# Mutating a minibinder against a DUF3107 protein

The target is a DUF3107 domain-containing protein from Actinomycetes.

Target sequence: MEINIGVRQAPRELNLDIDITTEELDKLVNAALENGSPLRLSDSSGRSVVVPADAIGYVEVASAHTRRVGFGLVPE

Starting minibinder: MNRKDLITTLRLMSYLYKMAPKAAPYMRRRLGKIIQEVEDPEVKRELIRLYNEDKRIGNSNLSEKEKRKLYKKVAKKLMKLAKKLQ

A model of the two together, with the target as the first chain:
Amino acid sequence: MEINIGVRQAPRELNLDIDITTEELDKLVNAALENGSPLRLSDSSGRSVVVPADAIGYVEVASAHTRRVGFGLVPE
Amino acid sequence: MNRKDLITTLRLMSYLYKMAPKAAPYMRRRLGKIIQEVEDPEVKRELIRLYNEDKRIGNSNLSEKEKRKLYKKVAKKLMKLAKKLQ
């Protein structure tokens, strides 16, 4: 599954290909925020990513058909 | 974005509004991008309302404690929308 993680004060989001279900991701993010513990994920290539709970800006599930980076502003 | 990915993303954003409201500026920018990608006009309108609610809270002179309470309401509305889409 492909995900995007926005990190506070970082210029670019992280793009990861992780081998877990959406239900597992839901639990990991909820637990990290509830416990104040780091979000720890392993990319399918074996890369480890650690995001401190207070640095998480957003976590988005990206489909295979979704653009990796979008542009635009929401009308007021 | 497909419906299942949208549902999971909205749930994850709800957790962040509830437990990490300092992330609100990042979630607001991401909501803006999601709004442009959503085709269902009813869902798009609901997301625009939530985006504007977040913007009003963030731009207010309220205390951090009061902003956290209001962001929890945004979190509840996001979760309600995610459940409605299931």
């Amino acid at each position: 599954m492909e995900i995007n993680i926005g990190v506070r004060q970082a210029p670019r989001e992280l793009n990861l290909d992780i081998d877990i279900t959406t239900e597992e991701l839901d639990k990991l993010v909820n637990a990290a925020l509830e416990n104040g513990s780091p979000l720890r994920l392993s990319d399918s290539s074996g890369r480890s990513v650690v995001v401190p709970a207070d640095a998480i800006g957003y976590v988005e599930v990206a489909s295979a058909h979704t653009r990796r980076v979008g542009f635009g502003l929401v009308p007021e | 974005m497909n419906r299942k990915d949208l549902i999971t993303t909205l749930r994850l954003m709800s957790y962040l509004y509830k437990m990490a409201p300092k992330a609100a500026p990042y979630m607001r920018r991401r909501l803006g991008k999601i709004i442009q990608e959503v085709e269902d006009p009813e869902v798009k309108r609901e997301l625009i309302r939530l985006y504007n609610e977040d913007k009003r809270i963030g731009n207010s002179n309220l205390s951090e404690k009061e902003k956290r309470k209001l962001y929890k309401k945004v979190a509840k509305k996001l979760m309600k929308l995610a459940k409605k889409l299931q």

Every structure and binding outcome here is a computed prediction, with no experimental measurement behind it.

## L16V + Y51L

L16V + Y51L comes out behind the starting sequence in the prediction. In the binder's first helix, L16 rests against target L33, I56 and Y58, whereas the shorter valine only grazes that patch. Binder position 51, in the third helix, makes no lasting contact either way. Looser packing is a plausible cause, though the mutations are not separated.

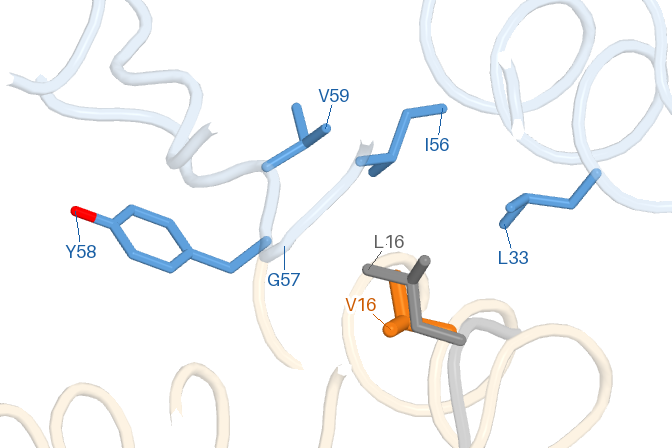
L16V near target L33, I56 and Y58, with the old side chain gray, the new one orange and target residues blue. Dashes in these pictures mark polar contacts in a single prediction; the text counts only contacts that most of the models share.

## Y15F + L16W

Y15F + L16W is expected to be a much weaker binder. Phenylalanine lacks the hydroxyl with which binder Y15 can hydrogen bond to target D26, and tryptophan adds considerable bulk next door. The complex cannot be modelled reliably, so neither mutation can be singled out.

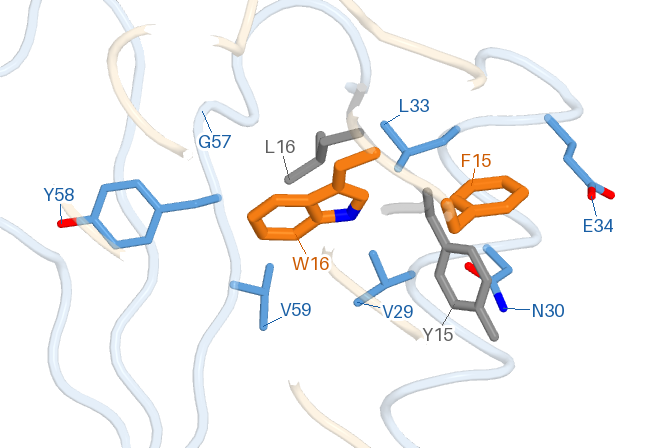
Y15F + L16W with target V29, N30, L33 and Y58.

## M19K

M19K is predicted to diminish binding. Binder M19, in the first helix, lies across target N30, L33 and E34. Lysine forms a salt bridge with E34 but lets go of N30, and an exposed charge pair may be poor compensation for methionine's nonpolar packing.

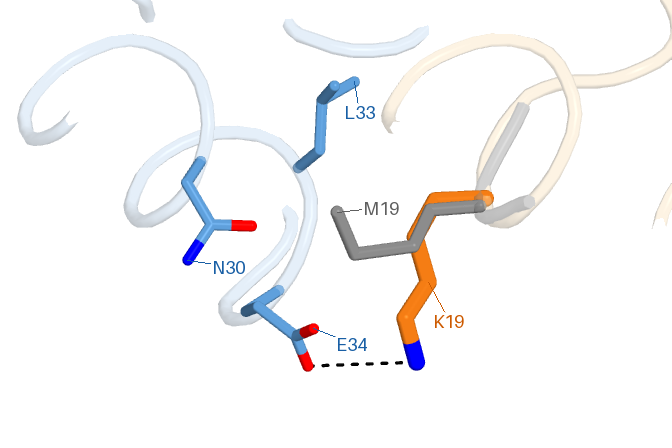
M19K beside target N30, L33 and E34.

## L16I

L16I underperforms in silico. Isoleucine keeps target I56 and Y58 but loses L33, perhaps because it branches closer to the backbone. Elsewhere, binder M27 gains contact with target Y58, and the salt bridge from binder E37 to target R67 disappears.

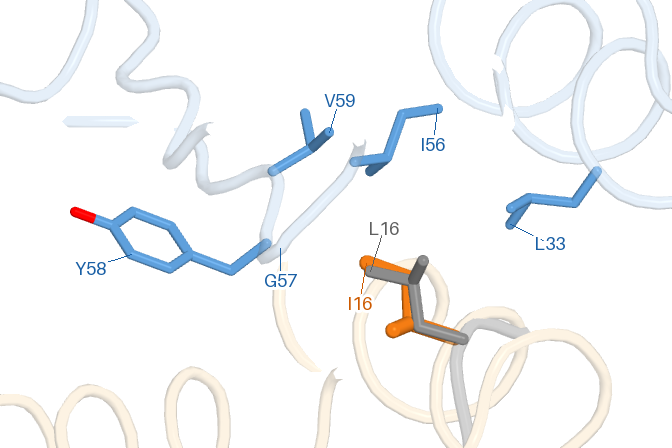
L16I among target L33, I56 and Y58.

## A20L

A20L is inferior by the score. In the loop after the binder's first helix, alanine only brushes target L33, while leucine reaches L33, D54 and I56. That added packing does not explain the result, although binder E37 again loses its salt bridge to target R67.

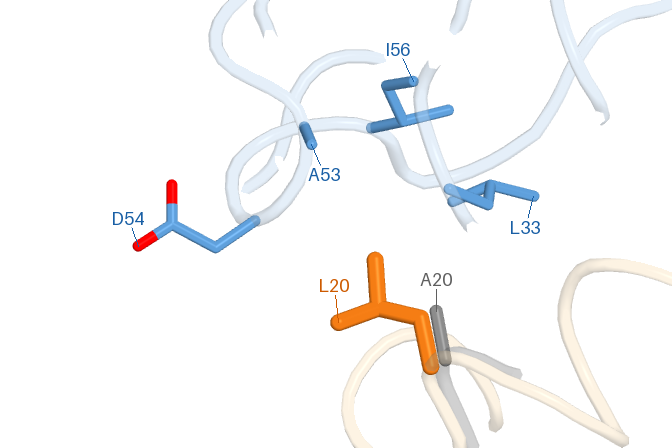
A20L with target L33, D54 and I56.

## A20L + M27N

A20L + M27N comes out ahead in the prediction and becomes the parent sequence. L20 makes the same contacts as in the previous design. In the binder's second helix, M27 only skims target G57 and Y58, but N27 forms a backbone-to-backbone hydrogen bond with G57.

Since A20L alone falls behind, M27N makes the difference here, possibly by letting the backbones settle closer. Whether it would help without L20 is untested.

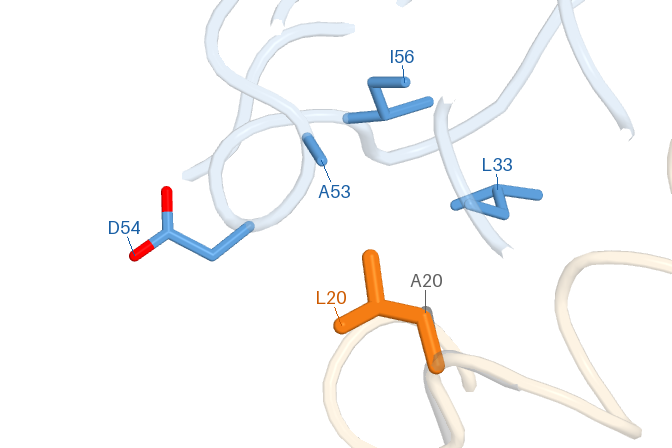
The A20L mutation of this pair, beside target L33, D54 and I56.

## Y15K

Y15K is predicted to diminish binding sharply. Binder Y15 hydrogen bonds to target D26 and lays its ring against D26 and N30. Lysine offers D26 a salt bridge and still touches N30, but binder M19 slips off N30. Charge apparently cannot replace tyrosine's fit.

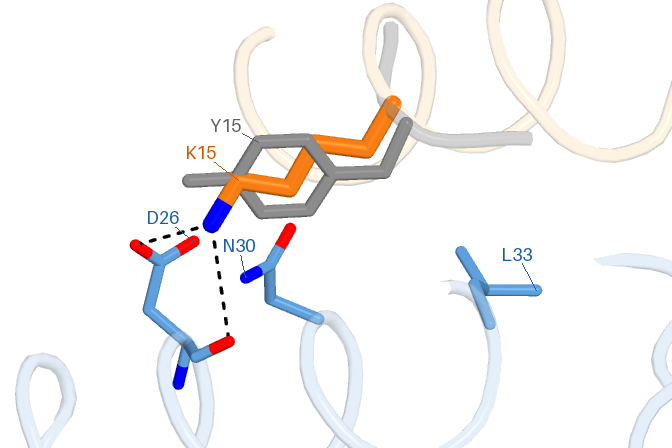
Y15K next to target D26 and N30.

## Y15F

Y15F alone falls far behind in the prediction, with no dependable model of the complex. Only the hydroxyl is gone, which suggests that the hydrogen bond to target D26 matters greatly. It also means the earlier Y15F + L16W result says little about tryptophan.

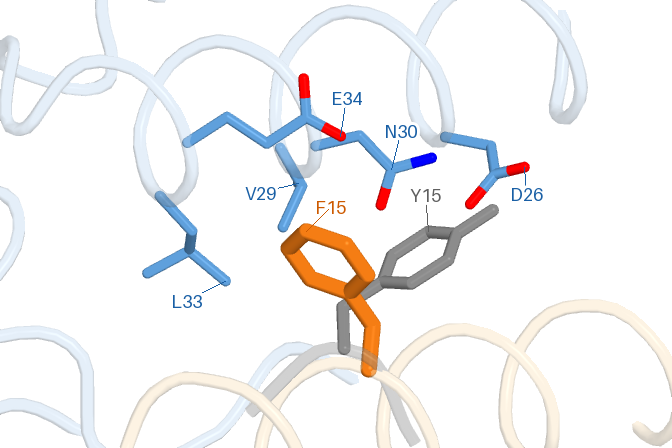
Y15F with target D26, V29 and N30.

## N2Q

N2Q is about level with the parent sequence by the score and is not kept. Near the binder's N-terminus, asparagine grazes target S63 and T66, and glutamine only S63. New contacts from binder M1 to target S63 and binder K22 to target R8 bring no evident benefit.

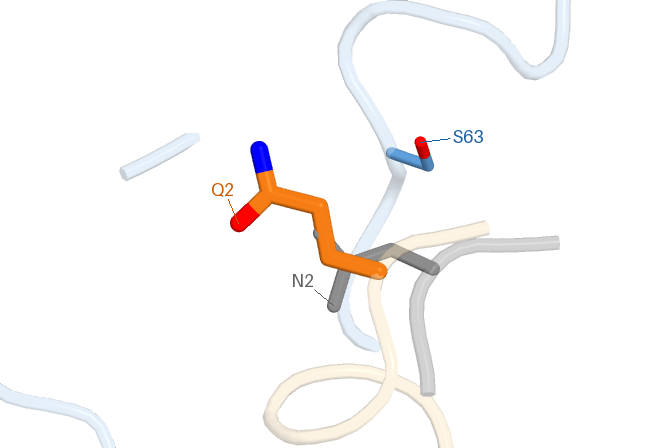
N2Q near target S63.

## Y15R

Y15R underperforms badly in silico. Arginine forms a salt bridge with target D26 and a hydrogen bond with N30, while binder M19 loses its contact with N30. As with lysine, attractive polar contacts seem insufficient without the ring.

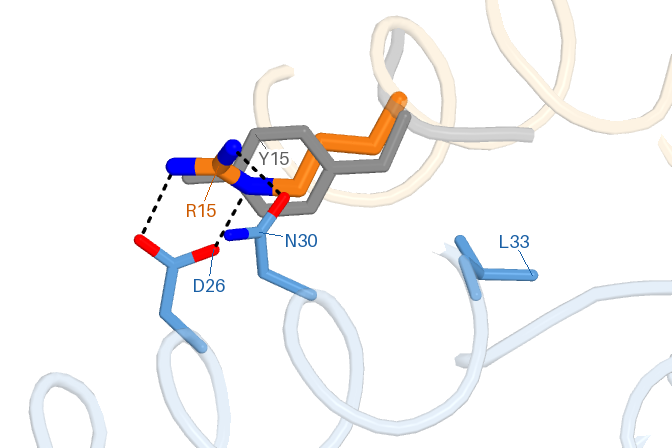
Y15R facing target D26 and N30.

## M19K

M19K, now alongside L20 and N27, is expected to be a far weaker binder. It again trades contact with target N30 for a salt bridge to E34. Both attempts suggest that an uncharged side chain better suits this spot beside target L33.

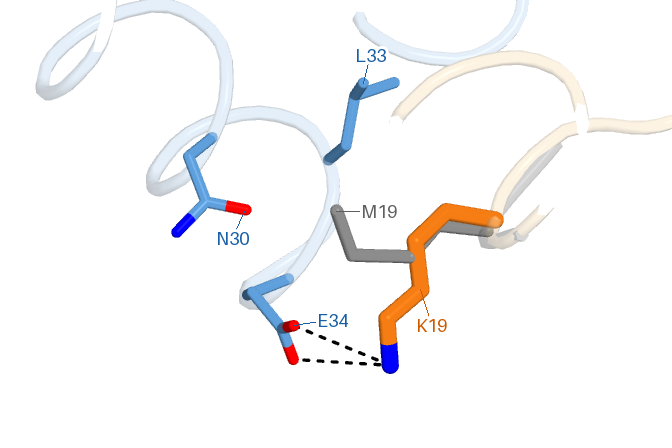
M19K against target N30, L33 and E34.

## A23V

A23V is markedly inferior by the score. Binder A23, in the second helix, sits against target G57, where the lack of a side chain allows a close approach. Valine also reaches target R8, but binder L20 loses target I56, and binder K22 ends up near the similarly positive R8. The extra bulk probably disturbs a tight fit.

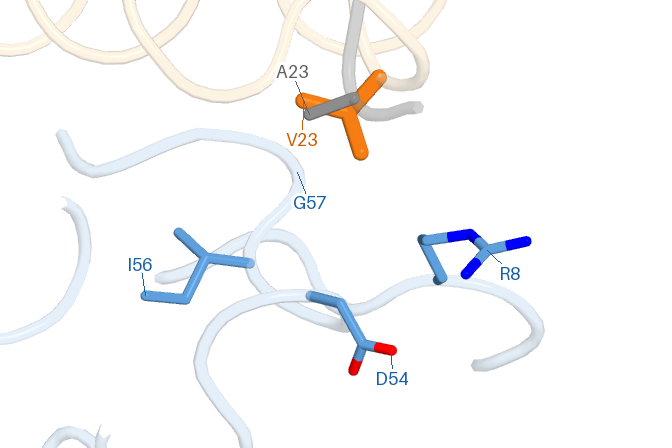
A23V with target R8, I56 and G57.

## Y15D

Y15D comes out far behind in the prediction and yields no trustworthy bound arrangement. Aspartate removes both the ring and its hydrogen bond donor, and its negative charge would likely repel target D26.

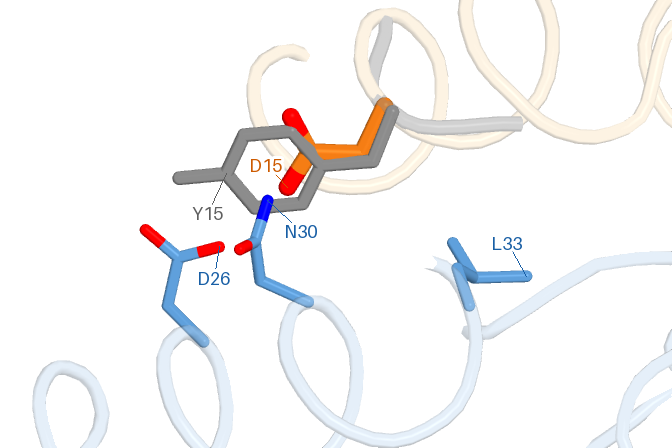
Y15D with target D26 and N30.

## D5A

D5A is predicted to boost binding and joins the parent sequence. Early in the binder's first helix, both aspartate and alanine touch target V61, so the contacts do not explain the gain. Alanine may be a better neighbor for that nonpolar side chain, and it generally favors helices.

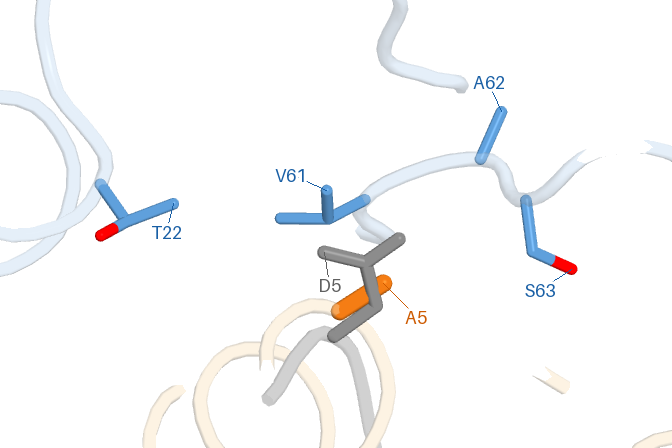
D5A beside target V61.

## L16I

L16I on the updated parent sequence performs about the same in silico, so leucine stays. This time isoleucine holds target L33 and I56 but gives up Y58. Its cost appears to depend on the surrounding sequence, and in neither design does it span leucine's whole patch.

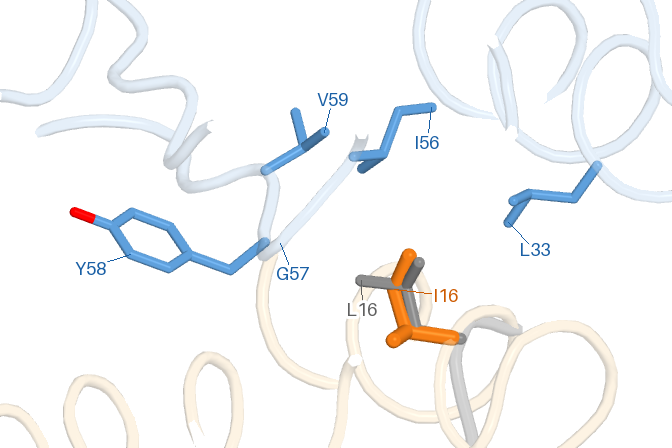
L16I with target L33, I56 and Y58.

## M1P

M1P is superior by the score and is carried forward. The binder's N-terminal methionine only brushes target S63, and proline makes no persistent contact. Binder E37 also comes near target E60, a pairing of like charges. Nothing in these contacts accounts for the improvement.

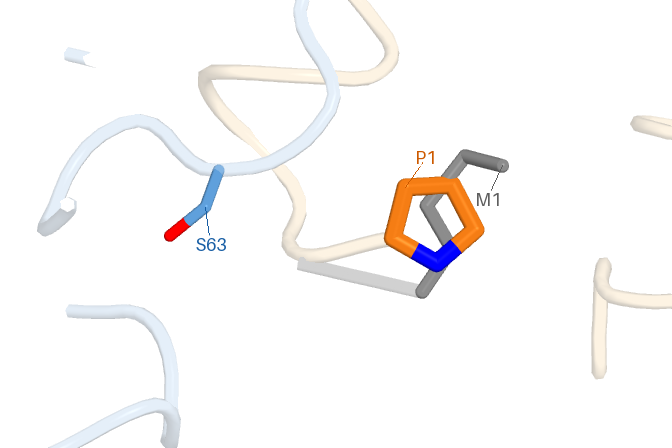
M1P near target S63.

## R30H

R30H is expected to be a much weaker binder. From the binder's second helix, R30 forms salt bridges with target E13 and E60 and a hydrogen bond with Y58. The shorter, mostly neutral histidine still touches Y58 and E60 but loses those polar links, and binder N27 loses its backbone bond to target G57. This acidic site seems to need arginine's reach and charge.

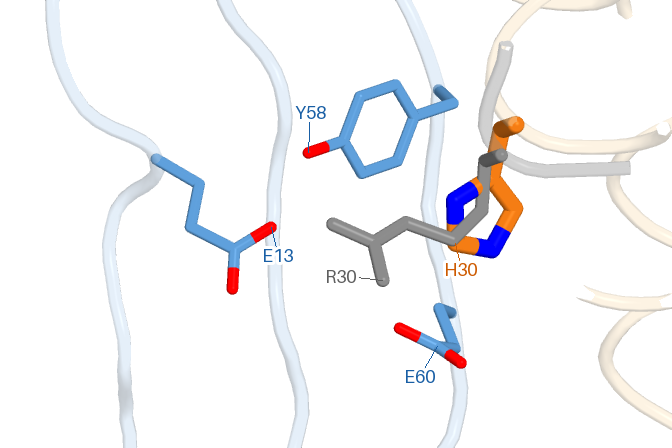
R30H among target E13, Y58 and E60.

## T8A

T8A comes out behind in the prediction. Threonine and alanine both touch target T22 and V61 from the binder's first helix, so the contacts offer no clear cause. Threonine may simply fill the space better.

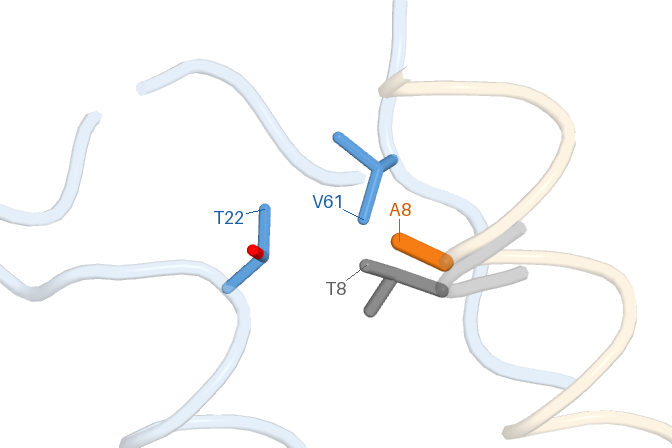
T8A with target T22 and V61.

## L20V + R30Y

L20V + R30Y is predicted to diminish binding substantially. Valine keeps target D54 but loses L33 and I56. Tyrosine hydrogen bonds to target E60 but cannot reproduce arginine's salt bridges, although binder K33 now pairs with E60. Binder T9 loses its packing against E60, and N27 its bond to target G57. The result echoes R30H, but either mutation could contribute.

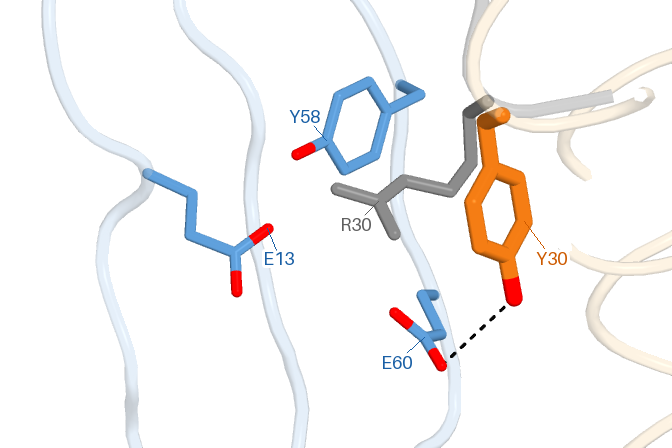
The R30Y mutation of this pair, with target E13, Y58 and E60.

## The resulting sequence

The best design carries M1P + D5A + A20L + M27N. It comes out far ahead of the starting sequence in the prediction, with a confidently modelled interface.

Final minibinder: PNRKALITTLRLMSYLYKMLPKAAPYNRRRLGKIIQEVEDPEVKRELIRLYNEDKRIGNSNLSEKEKRKLYKKVAKKLMKLAKKLQ

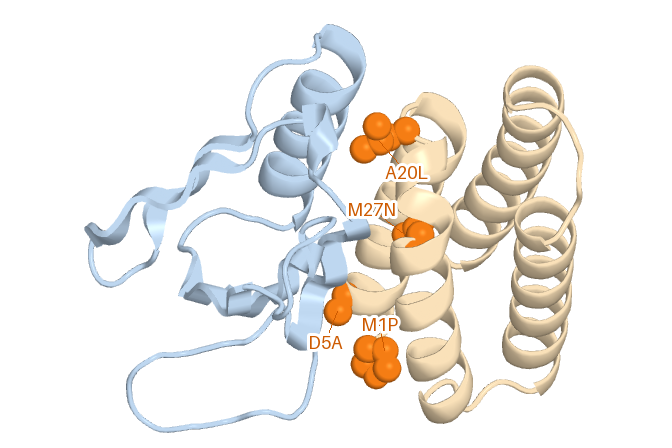
The whole final complex, with the target pale blue, the binder pale orange and side chains that differ from the start as orange spheres.

## What this target wants from a binder

Along the target's helix, the predictions favor tyrosine at binder position 15, apparently for both its ring and its hydrogen bond to target D26. Phenylalanine, lysine, arginine and aspartate all fare much worse. Nearby, they favor nonpolar packing around target L33: methionine over lysine at 19, and leucine at 16, where isoleucine at best ties. Leucine at 20 comes out ahead only when paired with N27.

Along the target's strand, the predictions favor close backbone contact at G57, with a small alanine at binder position 23 and asparagine at 27. Arginine is preferred at 30, pairing with target E13 and E60. Around target V61, they favor alanine at binder position 5 and threonine at 8. Proline at position 1 also helps, for reasons that remain unclear.

Other binder residues support the modelled interface but are never varied. T9 and Y26 hydrogen bond to the target's backbone, R11 pairs with target D26, and L12 nestles against target L25, V29 and V59.

The predictions argue against adding bulk at 23, removing the charge at 30, or giving up a well-fitted side chain at 15 or 19 for the sake of a new salt bridge.